Researcher: The target is a PARP-type domain-containing protein: MAESSDRLYRAECAKSGRASCKKCGESIPRDSLRMAFMVQSPMCQGKVPHWYHFSCLWKVGHSIRQPGIEVDGFSELRWDDQQKVKKAAEAGGSHPPLPCCQLL

The starting design is an 86-residue minibinder: SINNPSPRELVAMGKDLVSKMENVPVKSARLKRDADYQRADLEKKIRAMQRAIAAGGPIDEDAVDGLQSAIYYAEMALMAIKRANQ

In silico complex, binder last:
């Protein structure tokens, strides 16, 4: 079902080395696994990805229980990357509960 | 119906936003730190986009997304300042 515009997250291998991680500010290496929080922008038509290093996404308090449903692009990831996302989501779900991370 | 800003339009929007942020009074040190951070990031993305345009090749989608994201956060910082100044 193609309702990808409703998903809050996206995962892919980085298409270039020019994207900056919204958590740490450093560039995300080309071809590395990266994740985005997808934000609807009033200035344009459609969602704008806010990119993070794979590891940095989890440090800002995001929680994903079912990556295959919640993460746009999950099924297109390499198998190794799918396993990384699943393992990180399980570990993130085992952290002490905190208030939902601020989504900005 | 096509309403997505071009790379040149995004640069113009970003520069206008930088100017607005430089000219707004900021009383809170916290708001100033956040606004300064977001303005610096926006300026970096503007320069990156200007270089991409000058190179004359296809514009990298990551550069477009990055500048759009920087504009979004800088706009949020400016709005917070304006609310605090009411």
């Amino acid at each position: 079902m193609a309702e990808s515009s409703d998903r809050l997250y996206r995962a892919e291998c980085a298409k270039s080395g020019r994207a900056s991680c919204k958590k740490c500010g450093e560039s995300i290496p080309r071809d590395s696994l990266r994740m985005a929080f997808m934000v609807q922008s009033p200035m344009c038509q459609g969602k704008v990805p806010h990119w993070y290093h794979f590891s940095c996404l989890w440090k800002v308090g995001h929680s994903i229980r079912q990556p295959g449903i919640e993460v746009d692009g999950f099924s297109e990831l390499r198998w190794d990357d799918q396993q990384k996302v699943k393992k990180a989501a399980e570990a993130g779900g085992s952290h002490p509960p905190l208030p939902c991370c601020q989504l900005l | 119906s096509i309403n997505n800003p071009s790379p040149r339009e995004l640069v113009a929007m970003g520069k206008d936003l930088v100017s607005k942020m430089e000219n707004v009074p900021v009383k809170s040190a916290r708001l100033k730190r956040d606004a300064d951070y977001q303005r610096a990031d926006l300026e970096k993305k503007i320069r990156a986009m200007q270089r991409a345009i000058a190179a004359g090749g296809p514009i990298d989608e990551d550069a477009v997304d990055g500048l759009q994201s920087a504009i979004y956060y800088a706009e949020m910082a400016l709005m917070a300042i304006k609310r605090a100044n009411q």

Where do they meet?

Modeller: None of these binders has been made or assayed, so every structure and binding effect is a prediction. The binder's third helix lies across target strand residues Val39, Val48, Pro49 and His50, reaching loop residues Lys22 and Met43. Near the start of that helix, binder Asp60, Glu61 and Asp62 form salt bridges with target Arg18, Lys15 and Arg34, respectively.

Researcher: Tell me plainly whether D65F with S69Q helps or harms binding.

Modeller: Harms, by prediction. In the starting binder's third helix, Asp65 rests against target Pro49 and Ser69 against target His50. The variant cannot be placed reliably. Larger side chains may crowd this face, but either mutation could be responsible.

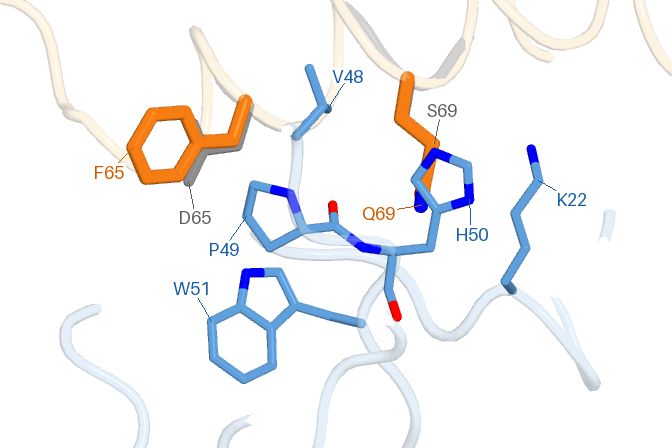
S69Q and D65F are overlaid on the earlier pose near target Pro49 and His50, with old side chains gray, new ones orange and target residues blue. The close-ups each come from a single predicted structure, whose polar contacts are dashed; only those that persist from model to model count as bonds in the text.

Researcher: Verdict on S69F with Y72I?

Modeller: Detrimental to predicted binding. Binder Ser69 and Tyr72 both touch target His50, and the tyrosine also meets target Val39. The new arrangement is uncertain; added bulk at 69 or the missing ring at 72 could spoil the fit.

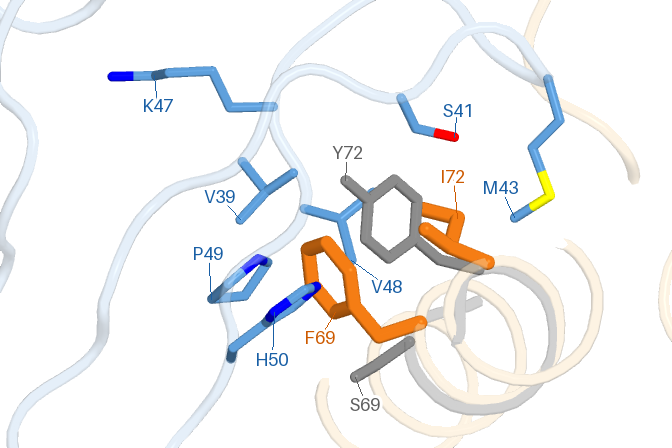
S69F and Y72I are overlaid on the earlier pose near target Val39, Pro49 and His50.

Researcher: How does Y37R with Q68V stack up against the running best?

Modeller: Roughly level in predicted binding. In the binder's second helix, Tyr37 grazes target Gly25, while arginine finds no lasting partner. Binder Val68 keeps glutamine's contact with target Val48 and adds Met43 and Cys44, without a net benefit for the pair.

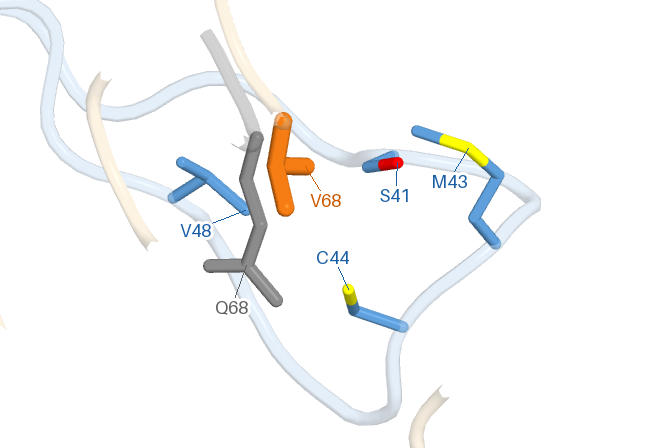
Q68V is shown with target Ser41, Met43, Cys44 and Val48.

Researcher: Give me a call on L10W with D65E: keep, cut, or indifferent?

Modeller: Cut; computed binding worsens. Leu10, in the binder's first helix, only brushes target Met43, while binder Asp65 meets target Pro49. Both side chains grow, and neither can be located with confidence. Glutamate preserves the charge, so any harm at 65 would presumably come from its length.

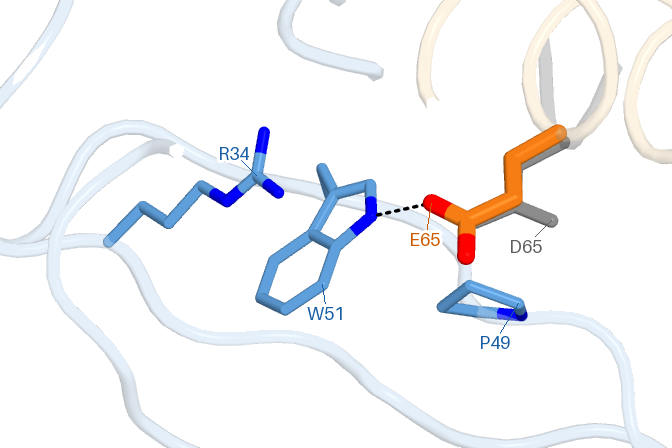
D65E is shown with target Arg34, Pro49 and Trp51.

Researcher: Would K45N with D60E make a stronger or weaker candidate?

Modeller: Neither; it is predicted to be equivalent. In the binder's loop, Glu60 keeps the salt bridge to target Arg18 but loses aspartate's hydrogen bond to target Ser16. Binder Asn45 gives up lysine's faint contact with target Ser20, and binder Ser69 gains a hydrogen bond to target Lys22. Either acid seems adequate at 60.

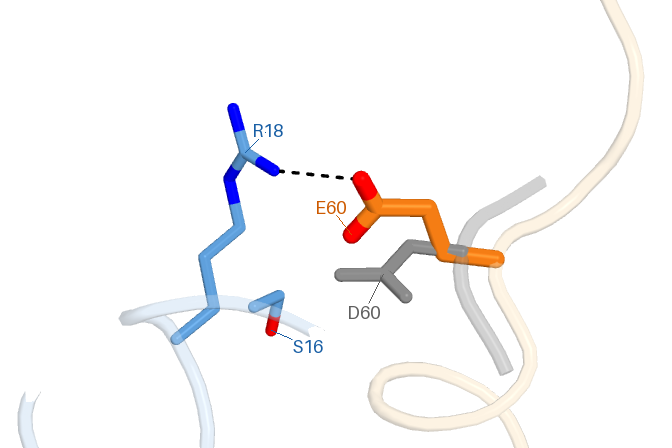
D60E is shown with target Ser16 and Arg18.

Researcher: Is complex formation favoured or disfavoured by K44R with Y72F?

Modeller: Disfavoured in the predictions, so the start remains the running best. Binder Lys44 skims target Ser20 and Gly25 from the second helix, while binder Tyr72 lies against target Val39 and His50. Phenylalanine removes only a hydroxyl, but without a dependable new structure, the contacts do not explain the loss.

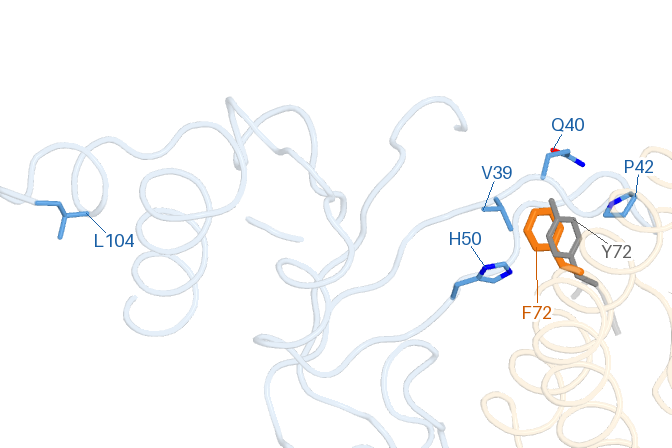
Y72F is shown with target Val39, Gln40, Pro42 and His50.

Researcher: Does I71M with Y73S help or harm binding?

Modeller: Helps, by a large predicted margin, and both mutations enter the running best. Binder Met71 touches target Met43, as isoleucine does. Binder Tyr73 lies against target Lys22 and His50, hydrogen bonding to the latter, whereas Ser73 bonds to Lys22. Binder Ser69 gains hydrogen bonds to both target residues, while binder Asp41 loses its salt bridge to Lys22. Removing the ring may let these short polar side chains engage, though flexible methionine could also contribute.

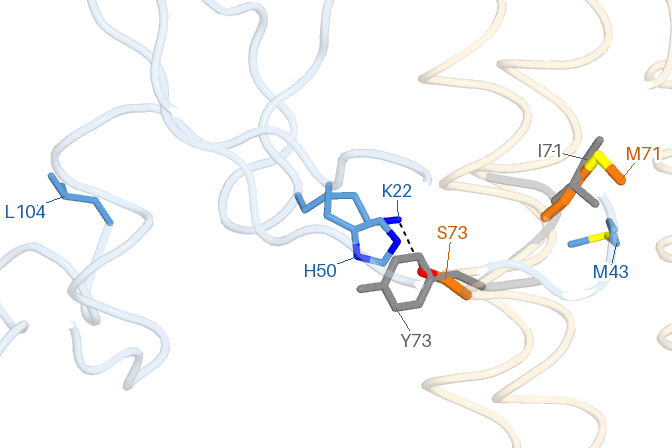
Y73S and I71M are shown with target Lys22, Met43 and His50.

Researcher: Verdict on S1Y with A70Q?

Modeller: Strongly detrimental, as modelled. At the binder's tip, Tyr1 adds target Cys44 to serine's contact with Gln45. Binder Gln70 hydrogen bonds to target Lys22, which alanine hardly reaches. Binder Tyr72 gains target Pro42, but binder Asn4 loses its hydrogen bond to the target's Gln45 backbone. These changes do not clearly explain so large a drop.

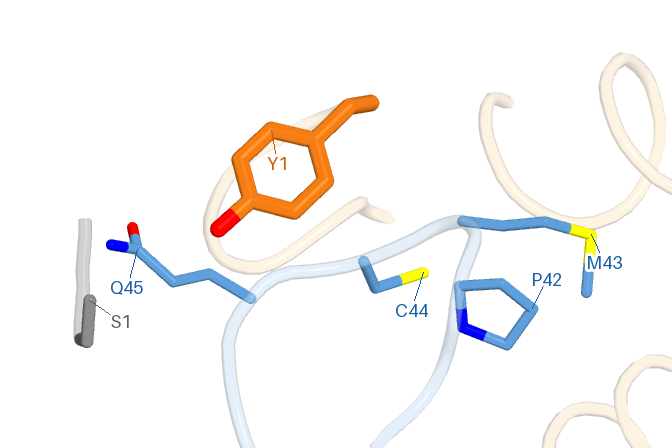
S1Y is shown near target Cys44 and Gln45, with the old binder overlaid on the new pose.

Researcher: How does A63V compare with the running best?

Modeller: Ahead of it in predicted binding, so it is carried forward. Ala63, early in the binder's third helix, has no stable partner. Valine reaches target Arg18, and binder Asp62 now leans against that arginine too. Arginine has a nonpolar stalk beneath its charged tip, which a small hydrophobic side chain plausibly helps cover.

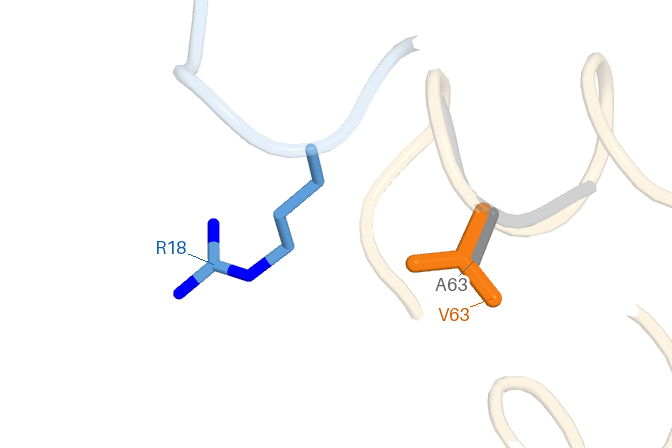
A63V is shown with target Arg18.

Researcher: Your call on D65N: keep, cut, or indifferent?

Modeller: Indifferent; computed binding is flat, and aspartate stays. Binder Asn65 retains the contact with target Pro49, while binder Tyr72 picks up target Ser41. Asparagine is similar in size but neutral, suggesting that charge matters little here.

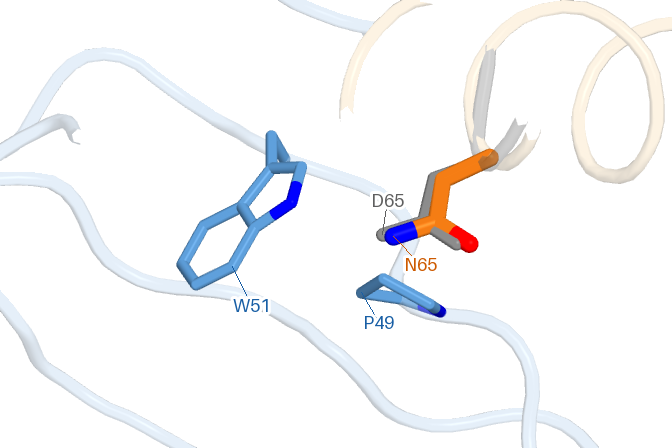
D65N is shown with target Pro49 and Trp51.

Researcher: Would Q68K with E75Y be a stronger or weaker candidate?

Modeller: Stronger, the predictions suggest, and both join the running best. Binder Lys68 keeps glutamine's contact with target Val48 and adds Cys44. Binder Glu75 has no consistent partner, but Tyr75 lies against target Pro42 and Met43, nonpolar surfaces suited to a ring. Binder Tyr72 gains target Ser41 and Pro42, and the hydrogen bond to the target's Gln45 backbone passes from binder Asn4 to the backbone of Asn3. Broader coverage of this target loop may explain the gain, though neither mutation is isolated.

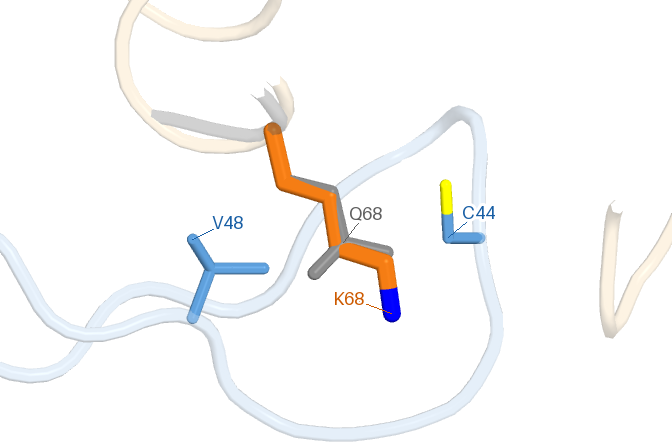
Q68K is shown with target Cys44 and Val48.

Researcher: Do D60Q and D62Y favour or disfavour complex formation?

Modeller: They are predicted to disfavour it heavily. Binder Asp60 pairs with target Arg18, while binder Asp62 pairs with target Arg34 and hydrogen bonds to Ser16. No trustworthy arrangement emerges for the variant. Removing both negative charges beside this basic patch is a likely cause, perhaps compounded by tyrosine's bulk.

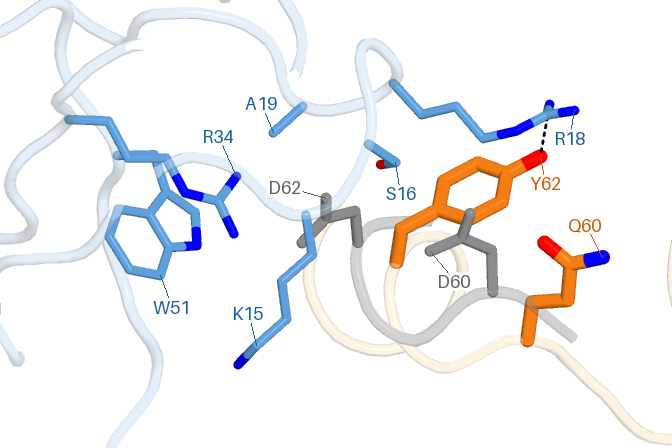
D62Y and D60Q are shown with target Ser16, Arg18, Ala19 and Arg34.

Researcher: Plainly, does L10M with S69R help or harm?

Modeller: Harms predicted binding severely. Binder Leu10 has no persistent target contact in the running best, whereas Ser69 hydrogen bonds to target Lys22 and His50. The variant's placement is unresolved, but arginine would bring bulk and positive charge beside that lysine, making it the likelier culprit.

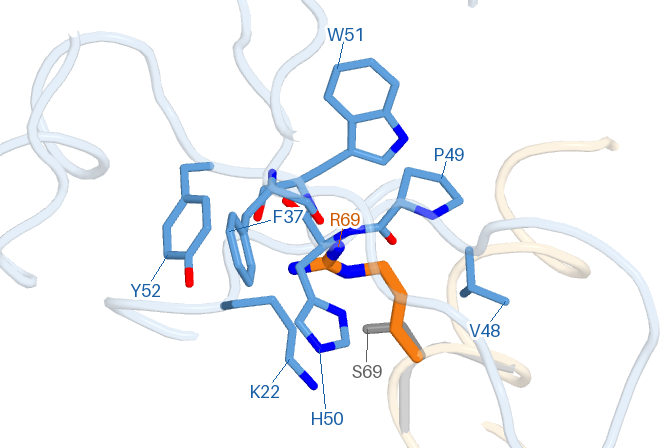
S69R is overlaid on the earlier pose near target Lys22, Pro49 and His50.

Researcher: Verdict on E43K with D65N?

Modeller: Neutral, by prediction. Position 43, in the binder's second helix, has no regular target partner with either charge. Binder Asn65 again preserves aspartate's contact with target Pro49, consistent with size mattering more than charge.

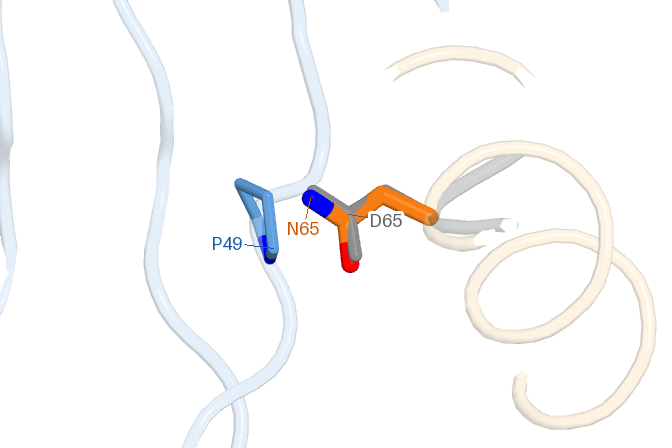
D65N is shown with target Pro49.

Researcher: How does D65E with S73R stack up against the running best?

Modeller: Far behind it in computed binding. Binder Asp65 touches target Pro49, and binder Ser73 hydrogen bonds to target Lys22; their replacements' contacts are uncertain. Arginine could crowd or repel that lysine, but both variants containing D65E fare poorly, so glutamate may share the blame.

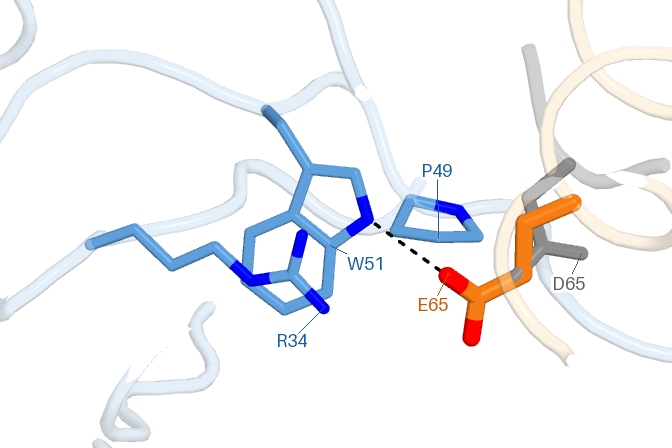
D65E is shown with target Arg34, Pro49 and Trp51.

Researcher: Keep, cut, or indifferent on S19A with G57E?

Modeller: Indifferent; expected binding is about the same. Binder positions 19, in the first helix, and 57, in a loop, make no sustained contact with the target before or after, which probably explains the tolerance.

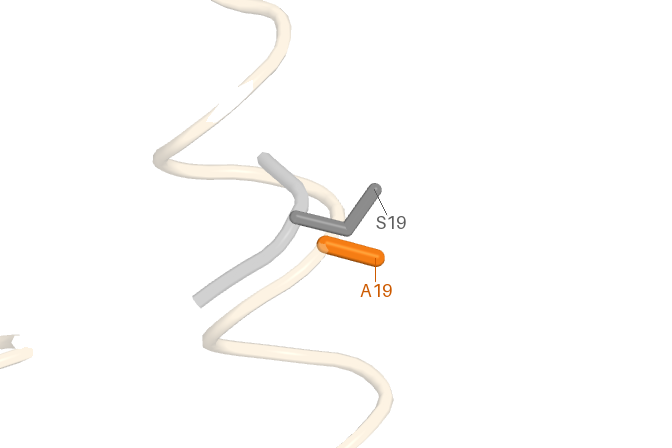
S19A is shown with no target residue close enough to draw.

Researcher: Is D60Q with S69M a stronger or weaker candidate?

Modeller: Much weaker, as predicted. Glutamine removes the charge that binder Asp60 offers target Arg18, and methionine removes binder Ser69's hydroxyl beside target Lys22 and His50. The modelled complex is too uncertain to show new contacts, and either loss could matter.

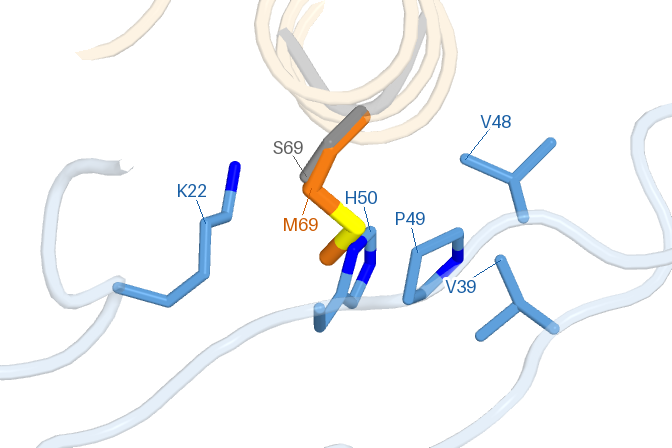
S69M is overlaid on the earlier pose near target Lys22, Val39 and His50.

Researcher: Which design comes out best overall?

Modeller: The one carrying A63V, Q68K, I71M, Y73S and E75Y. It has a confidently modelled interface and is predicted to bind far better than the start.

Its sequence is: SINNPSPRELVAMGKDLVSKMENVPVKSARLKRDADYQRADLEKKIRAMQRAIAAGGPIDEDVVDGLKSAMYSAYMALMAIKRANQ

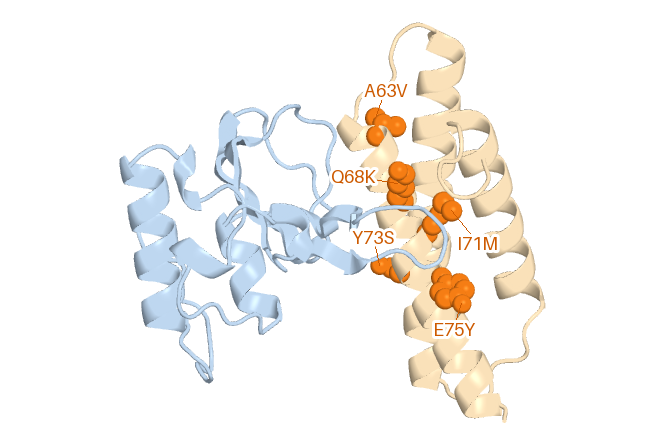
The final complex shows the target in pale blue and the binder in pale orange, with side chains that differ from the start as orange spheres.

Researcher: What does this target want from a binder?

Modeller: The predictions favour an interface built on the third helix and the loop before it. At one end, acids at binder positions 60 to 62 meet target Arg18, Lys15 and Arg34, supported by a small hydrophobic valine at 63. In the middle, they favour a compact aspartate or asparagine at 65 against target Pro49, and serines at 69 and 73 for hydrogen bonding around target Lys22 and His50. Binder Lys68, Met71, Tyr72 and Tyr75 supply long or aromatic side chains to cover the target's Ser41 to Cys44 loop.

They argue against enlarging 65 or 69, putting arginine at 73, replacing Tyr72, stripping the acids from 60 and 62, or combining S1Y with A70Q. Each warning rests on paired mutations, so individual blame remains an inference.